# Design review: a nanobody against a bacterial ArsR-type protein

The starting design was a nanobody set against a bacterial HTH arsR-type domain-containing protein. All structures and binding effects here are model predictions, and experiments might show otherwise.

Target sequence: MEQQALQFKALGDLTRLRLAALLAVNGETCVCHLARALGEPDYKISRHLTVLRSAGLVEARRQGTWMHYRLSSAQSDFDQRLREFLREALEGLPVVREDLERMLAKCCEVK

Starting sequence: EVQLVESGGGLVQPGGSLRLSCAASGSLDGNNGMAWYRQAPGKGRELVAGIFGGHLTIYADSVKGRFTISRDNAKNTLYLQMNSLRPEDTAVYYCAFVVFSAPGAGFERYWGQGTLVTVSS

The two are predicted to dock like this:
């Protein structure tokens, strides 16, 4: 129960909920794209992702100077249900759809 | 190494319909999305529609209710059904494969060559 309580505390923040939703919908995503989607600086997004990581909700992968995040693999029925809930319950919310649209629009910029 | 080939463009009268296809081949590590963009003469490239997780769709306001994006995962093919076409829909339409697990410094997106759609009477 202690880890589950930490996970709910970590998700009890608007920014971290949006990040969790984007990761549930998109899968593994670079910090730069998450920052573009939310319209926030990379360092702020990285700090929130560190809180999610400490709670065991996300994992990080380093690629050179870039960091990529994904939802942690499910290790229990609780983990599986939580990840399904994050995707299914949040993907339809206007703020999440707006985040996804910004991500796609910003990603097509060329020099 | 993803290759994208668009097809289905052409000349059509206002009010007509076209269906664009984008065949994707190859593979990439990480999760991805697919989208249609368009570029009208003298304008920048703009998002038309996107699809996430094989089912979650988003549309630009200018095409809502007229265009439908879909993906056949078994054929790895992206479609854009365009109905009630207007002259302002005239553009080169590009399929894009977006790799969300790639860095944003120009490594995250693959483009097709484009297919021209002309809406004229």
């Amino acid at each position: 129960m202690e880890q589950q309580a930490l996970q709910f505390k970590a998700l009890g923040d608007l920014t971290r909920l949006r990040l969790a939703a984007l990761l549930a919908v998109n899968g593994e995503t670079c910090v730069c794209h998450l920052a573009r989607a939310l319209g926030e600086p990379d360092y702020k997004i990285s700090r929130h992702l560190t809180v999610l990581r400490s709670a065991g909700l996300v994992e990080a992968r380093r690629q050179g100077t870039w960091m990529h995040y994904r939802l942690s693999s499910a290790q229990s029925d609780f983990d599986q249900r939580l990840r399904e809930f994050l995707r299914e319950a949040l993907e339809g919310l206007p703020v999440v759809r707006e985040d996804l649209e910004r991500m796609l629009a910003k990603c097509c910029e060329v020099k | 190494e993803v290759q994208l080939v668009e097809s289905g463009g052409g000349l059509v009268q206002p009010g007509g319909s076209l269906r664009l296809s984008c065949a994707a081949s190859g593979s990439l590590d990480g999760n991805n999305g697919m989208a249609w963009y368009r570029q009208a003469p003298g304008k920048g490239r703009e998002l038309v529609a996107g699809i996430f997780g094989g089912h979650l769709t988003i549309y630009a306001d200018s095409v809502k209710g007229r265009f439908t994006i879909s993906r056949d995962n078994a054929k790895n093919t992206l479609y854009l059904q365009m109905n009630s076409l207007r002259p302002e829909d005239t553009a080169v339409y590009y399929c894009a494969f977006v790799v969300f697990s790639a860095p944003g410094a120009g490594f995250e997106r693959y483009w097709g060559q484009g297919t021209l759609v002309t809406v004229s009477s």

Numbering is sequential along each chain, not by an antibody scheme. The binder's Leu47, Phe52, Ile58, Val98 and Phe100 gathered around target Leu104, on a helix. CDR2 also reached target Glu91 and Arg97, while CDR3 paired backbone to backbone with target loop residues Glu28 and Cys30.

Each design mutated the parent sequence, the best binder so far, and only improvements were carried forward.

## 1. A105W

Ala105 in CDR3 grazed target Trp66. Under A105W, predicted affinity fell sharply. No reliable pose emerged, perhaps because the loop could not accommodate a bulky indole.

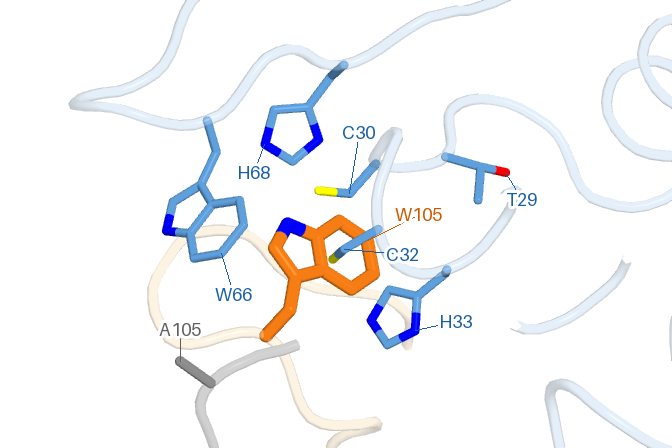
A105W near target His33 and Trp66, with the old side chain gray, the new one orange and target residues blue. Here and below, any dashes link polar atoms that lie close in one sampled model; only those that persist from model to model count as bonds in the text.

## 2. F100R + E108R

In CDR3, Phe100 lay against target Asn26, Thr29, Met103 and Leu104, while binder Glu108 skimmed target His33 and Cys107. The pair probably left binding far looser, as modelled. Placement became uncertain; putting charge into the ring's partly hydrophobic site may have been costly.

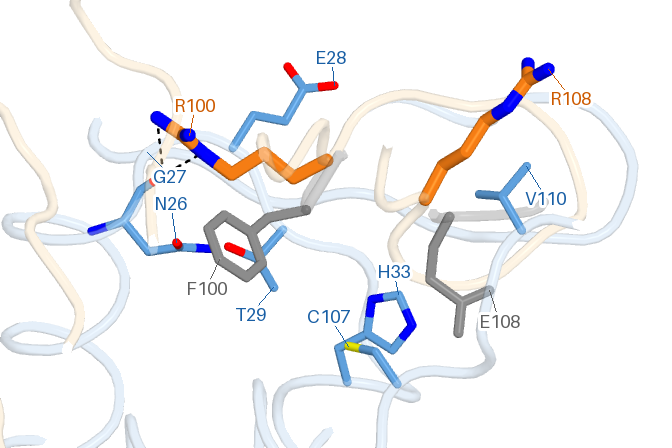
F100R + E108R with target Asn26, Thr29, His33 and Cys107.

## 3. L56M + V98A

Leu56 in CDR2 touched target Glu91, and Val98 in CDR3 touched target Leu104. There was reason to expect weaker binding from these mutations. Methionine added target Arg97 and Leu100, but alanine made no lasting contact, suggesting that uncovering Leu104 outweighed the gain.

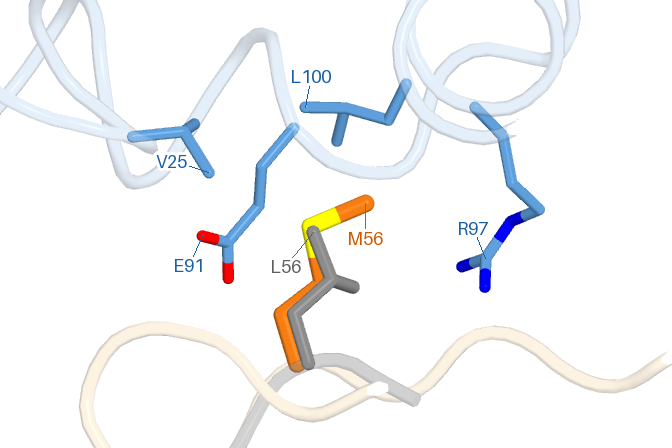
L56M with target Glu91, Arg97 and Leu100.

## 4. G50P + I58F

In CDR2, Gly50 brushed target Leu104, and Ile58 rested on target Leu100, Glu101 and Leu104. When both were mutated, modelled binding weakened greatly. The binder had no dependable orientation. Proline may have distorted the strand, or phenylalanine crowded the target helix.

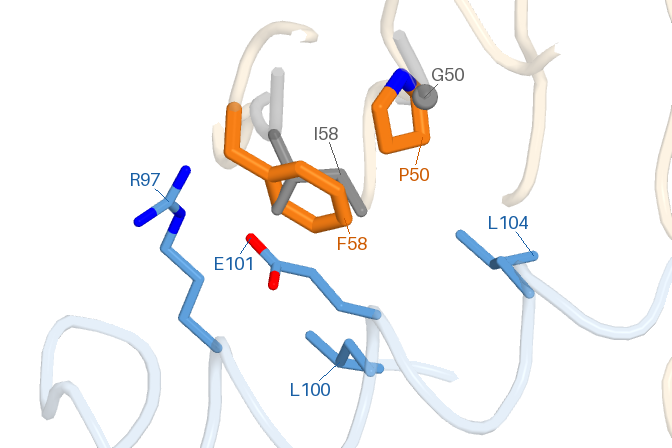
G50P + I58F with target Leu100, Glu101 and Leu104.

## 5. H55W + T57W + A102L

Binder His55 hydrogen-bonded to target Glu91, while the backbones of binder Thr57 and Ala102 bonded to target Arg97 and His33, respectively. All three were enlarged, and the computed outcome was a steep decline. No trustworthy structure remained to show which mutation mattered.

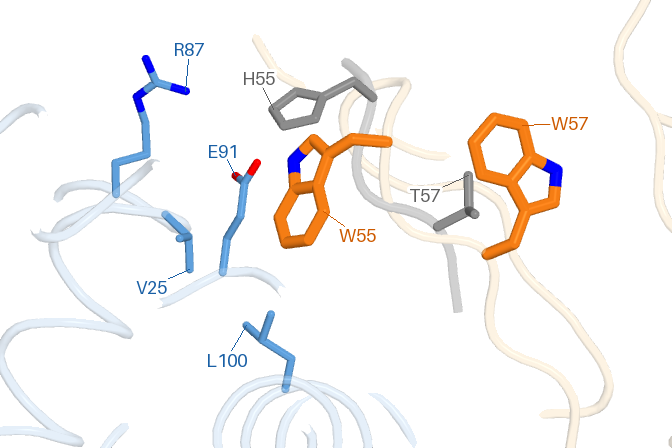
H55W + T57W with target Arg87, Glu91 and Leu100.

## 6. I58V

Binder Ile58 spanned target Leu100, Glu101 and Leu104. Under I58V, predicted affinity rose, and this became the parent sequence. Valine met target Arg97 and Glu101; being one carbon smaller may have let CDR2 settle more comfortably against the helix.

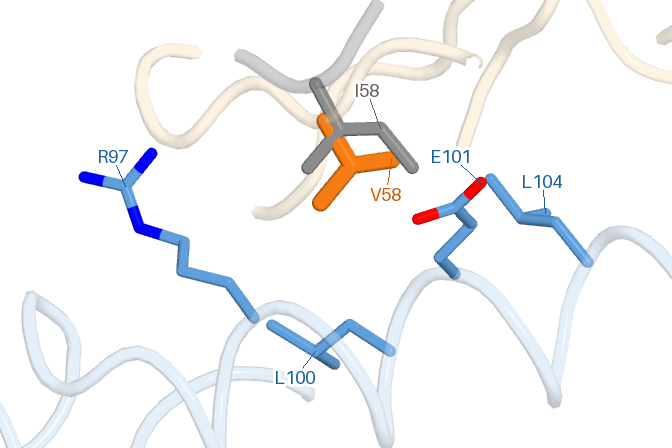
I58V with target Arg97, Leu100, Glu101 and Leu104.

## 7. G50D + V99Y

Binder Gly50 and Val99 had only glancing contact with target Leu104 and His33, respectively. By prediction, the pair probably left the binder holding much less tightly. The pose was unresolved, and a carboxylate buried beside leucine is one plausible cause.

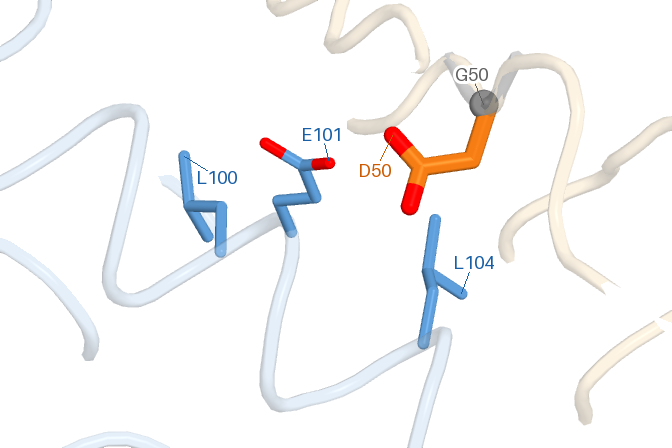
G50D laid onto the earlier pose, with target Leu100, Glu101 and Leu104.

## 8. F107P

Phe107 in CDR3 had no persistent target contact. There was reason to expect that F107P made binding weaker. Proline reached target His33, but binder Asn31 lost its hydrogen bond to target Asn26, and framework contacts with target Glu101 and Cys108 disappeared. A stiffer loop may have shifted the binder.

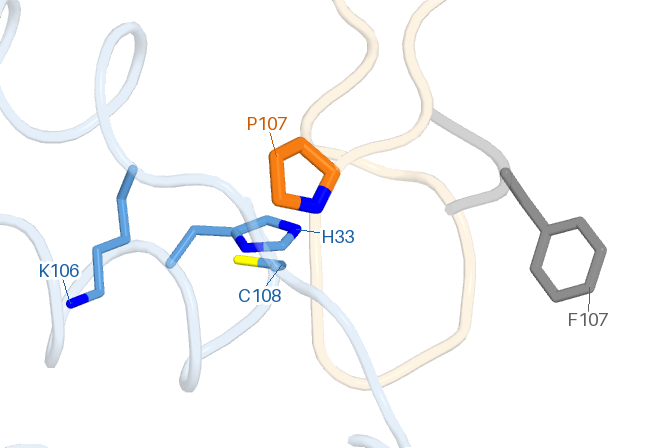
F107P near target His33 and Cys108, with the old binder laid onto the new pose.

## 9. F52M + F100Y + G104S

Binder Phe52 and Phe100 both contacted target Asn26 and Leu104, while binder Gly104 skirted target Cys32 and His33. With the mutations applied, binding was expected to weaken severely. No convincing complex formed, possibly because both rings flanking Leu104 changed together.

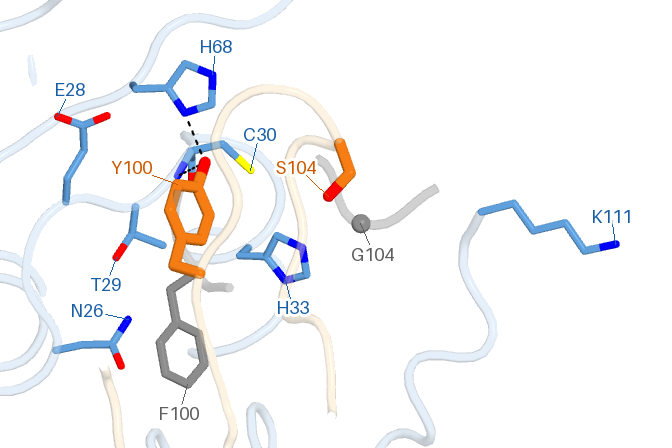
F100Y + G104S with target Asn26, Cys30 and His33.

## 10. L56V + S101N + F107P

Binder Leu56 touched target Val25, Glu91, Arg97 and Leu100. In CDR3, Ser101 met target Glu28 and His68, while Phe107 had no stable partner. All three were changed, and the predicted outcome was an improvement, giving a new parent sequence.

Binder Asn101 hydrogen-bonded to target Glu28 and lay against His68, which may explain the gain. Valine gave up target Leu100, and proline made no consistent contact. Since F107P alone had been unfavorable, the benefit likely depended on its companions.

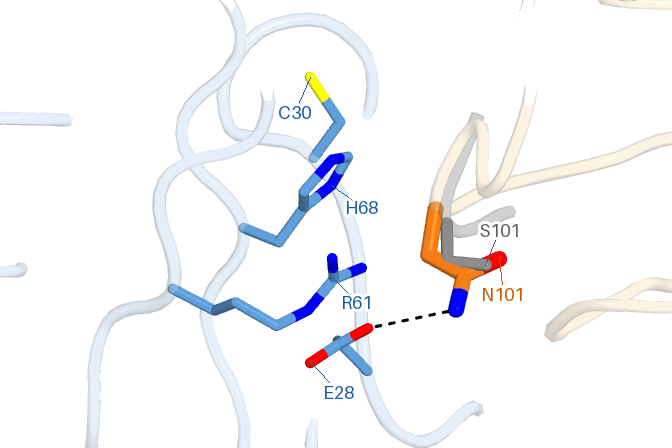
S101N with target Glu28, Arg61 and His68.

## 11. G50Y + Y59H + F100L

Binder Gly50 and Tyr59 lightly touched target Leu104 and Glu101, respectively; binder Phe100 sat among target Asn26, His33, Met103 and Leu104. These mutations probably left binding much weaker in the model. The binder could not be placed reliably, perhaps because tyrosine did not fit where glycine had been.

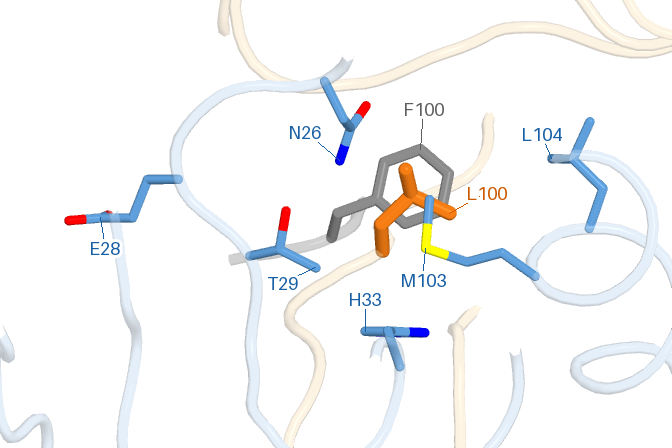
F100L laid onto the earlier pose, with target Asn26, Met103 and Leu104.

## 12. N101H

Binder Asn101 engaged target Glu28 and His68. Weaker binding was to be expected from N101H. Histidine kept only the backbone bond to His68, and binder Glu108 lost its salt bridge to target Arg36. The amide apparently suited Glu28 better than the larger ring did.

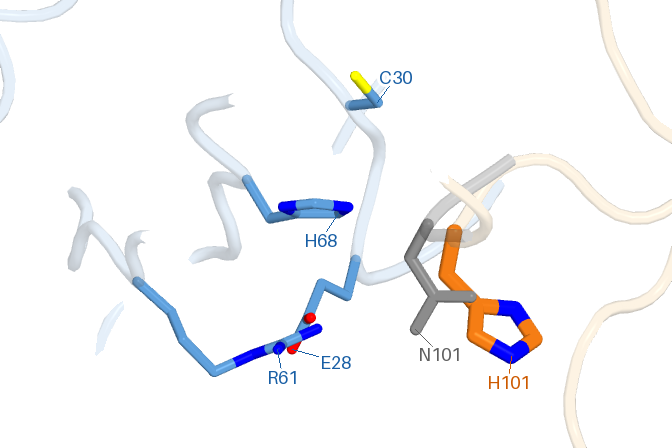
N101H with target Glu28, Arg61 and His68.

## 13. F52Y + R109A

Binder Phe52 nestled against target Asn26, Leu100, Met103 and Leu104. Arg109 in CDR3 touched target Cys107 and bonded to the backbone of Leu104. When both mutations were applied, predicted binding strengthened, and they joined the parent sequence.

Tyrosine retained the packing and added a hydrogen bond to the backbone of target Leu100. Alanine met target Cys108, and binder Val98 reached target Cys107 and Cys108. The new hydroxyl, the space freed by removing arginine, or both may have helped.

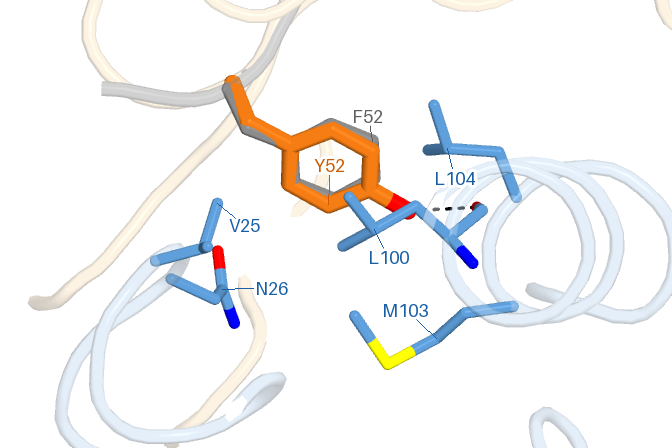
F52Y with target Asn26, Leu100, Met103 and Leu104.

## 14. G50R + T57S + Y59R

In CDR2, Gly50 and Tyr59 grazed target Leu104 and Glu101, while the Thr57 backbone bonded to target Arg97. The three were replaced, and the result was a large decline in computed binding. The arrangement was uncertain; arginine at position 50 may have obstructed the target helix.

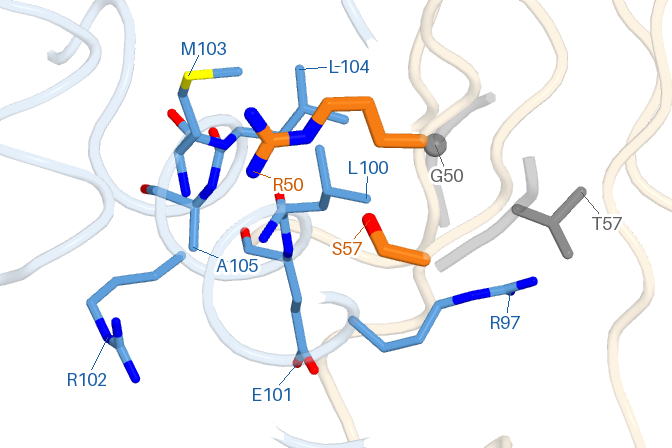
G50R + T57S laid onto the earlier pose, with target Arg97, Glu101 and Leu104.

## 15. V56G + T57N + F100Y

Binder Val56 touched target Val25 and Arg97, binder Thr57 bonded to that arginine, and binder Phe100 bridged the target's loop and helix. Under these mutations, predicted affinity dropped steeply. No clear pose was found. Lost CDR2 packing or a poorly accommodated hydroxyl could have contributed.

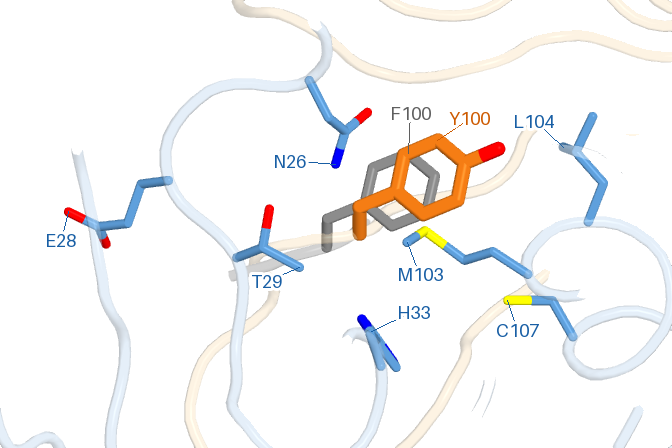
F100Y with target Asn26, Thr29, Met103 and Leu104.

## 16. G50I + V98F + E108L

Binder Gly50 and Val98 bordered target Leu104, and binder Glu108 paired with target Arg36. As computed, the mutations probably left binding far weaker. The geometry was unsettled. Added bulk may have crowded Leu104, and leucine could not preserve the salt bridge.

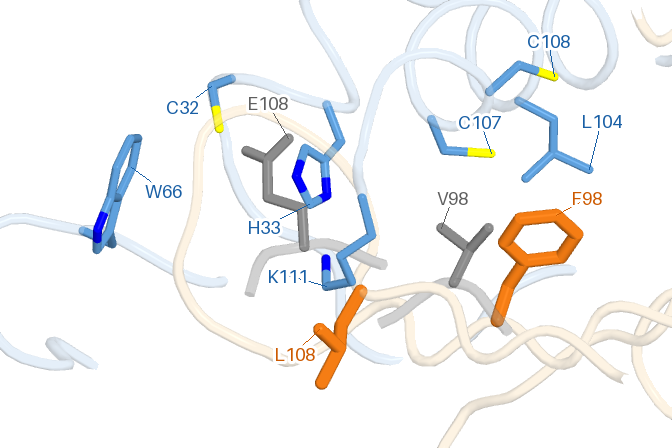
V98F + E108L with target His33, Leu104, Cys107 and Cys108.

## 17. Y52M + F100Q + A102S

Binder Tyr52 and Phe100 shared target Asn26, Met103 and Leu104, while binder Ala102 brushed target Gln63 and His68. There was reason to expect much weaker binding from this design. Methionine lost the bond to target Leu100, and serine changed little. Glutamine hydrogen-bonded to target Asn26 but gave up the hydrophobic contacts and the backbone pairing with Cys30, a likely source of the loss.

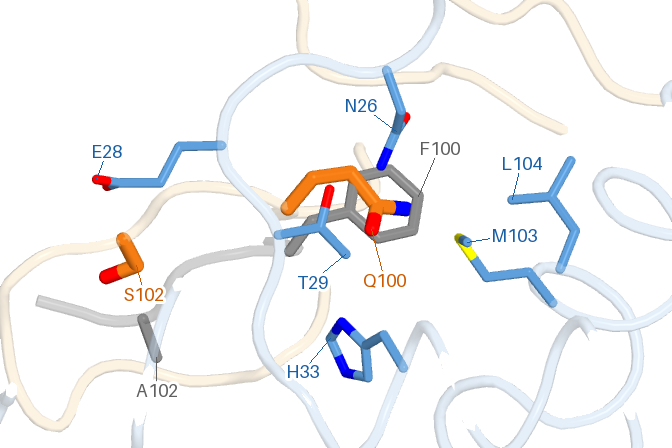
F100Q + A102S with target Asn26, His33, Met103 and Leu104.

## 18. Y52L + V58M + F100L

Binder Tyr52 and Phe100 covered target Met103 and Leu104, and binder Val58 touched target Leu100 and Glu101. With these mutations applied, binding was expected to persist about unchanged, so the parent sequence stayed. Both leucines made fewer contacts, but the backbone pairing with target Cys30 survived. Methionine reached target Leu104, possibly compensating.

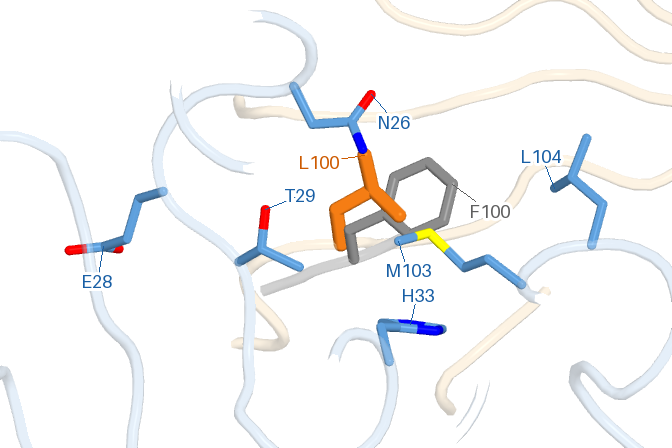
F100L with target Asn26, His33, Met103 and Leu104.

## What the target wants

Design 13 was best overall, with far better predicted binding than the start. It carried F52Y + L56V + I58V + S101N + F107P + R109A.

Final sequence: EVQLVESGGGLVQPGGSLRLSCAASGSLDGNNGMAWYRQAPGKGRELVAGIYGGHVTVYADSVKGRFTISRDNAKNTLYLQMNSLRPEDTAVYYCAFVVFNAPGAGPEAYWGQGTLVTVSS

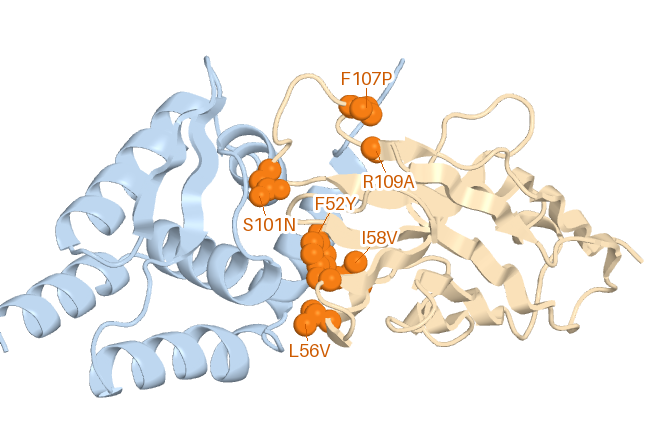
The final complex, with the target pale blue, the binder pale orange and mutated side chains as orange spheres.

The predictions favor hydrophobic cover for target Leu104 from binder Leu47, Tyr52, Val98 and Phe100, with a compact valine nearby at 58. They also favor polar anchors: binder Tyr52 to the backbone of target Leu100, binder Asn101 to target Glu28, binder Glu108 to target Arg36, and backbone pairing between binder position 100 and target Cys30. Leucines at binder positions 52 and 100 were tolerated together with Met58.

In the binder, the predictions argue against tryptophan at 105 and histidine at 101. Replacing Gly50 or Thr57, resizing Val98, or putting arginine, glutamine or tyrosine at 100 also looks best avoided, although those mutations were only tried alongside others.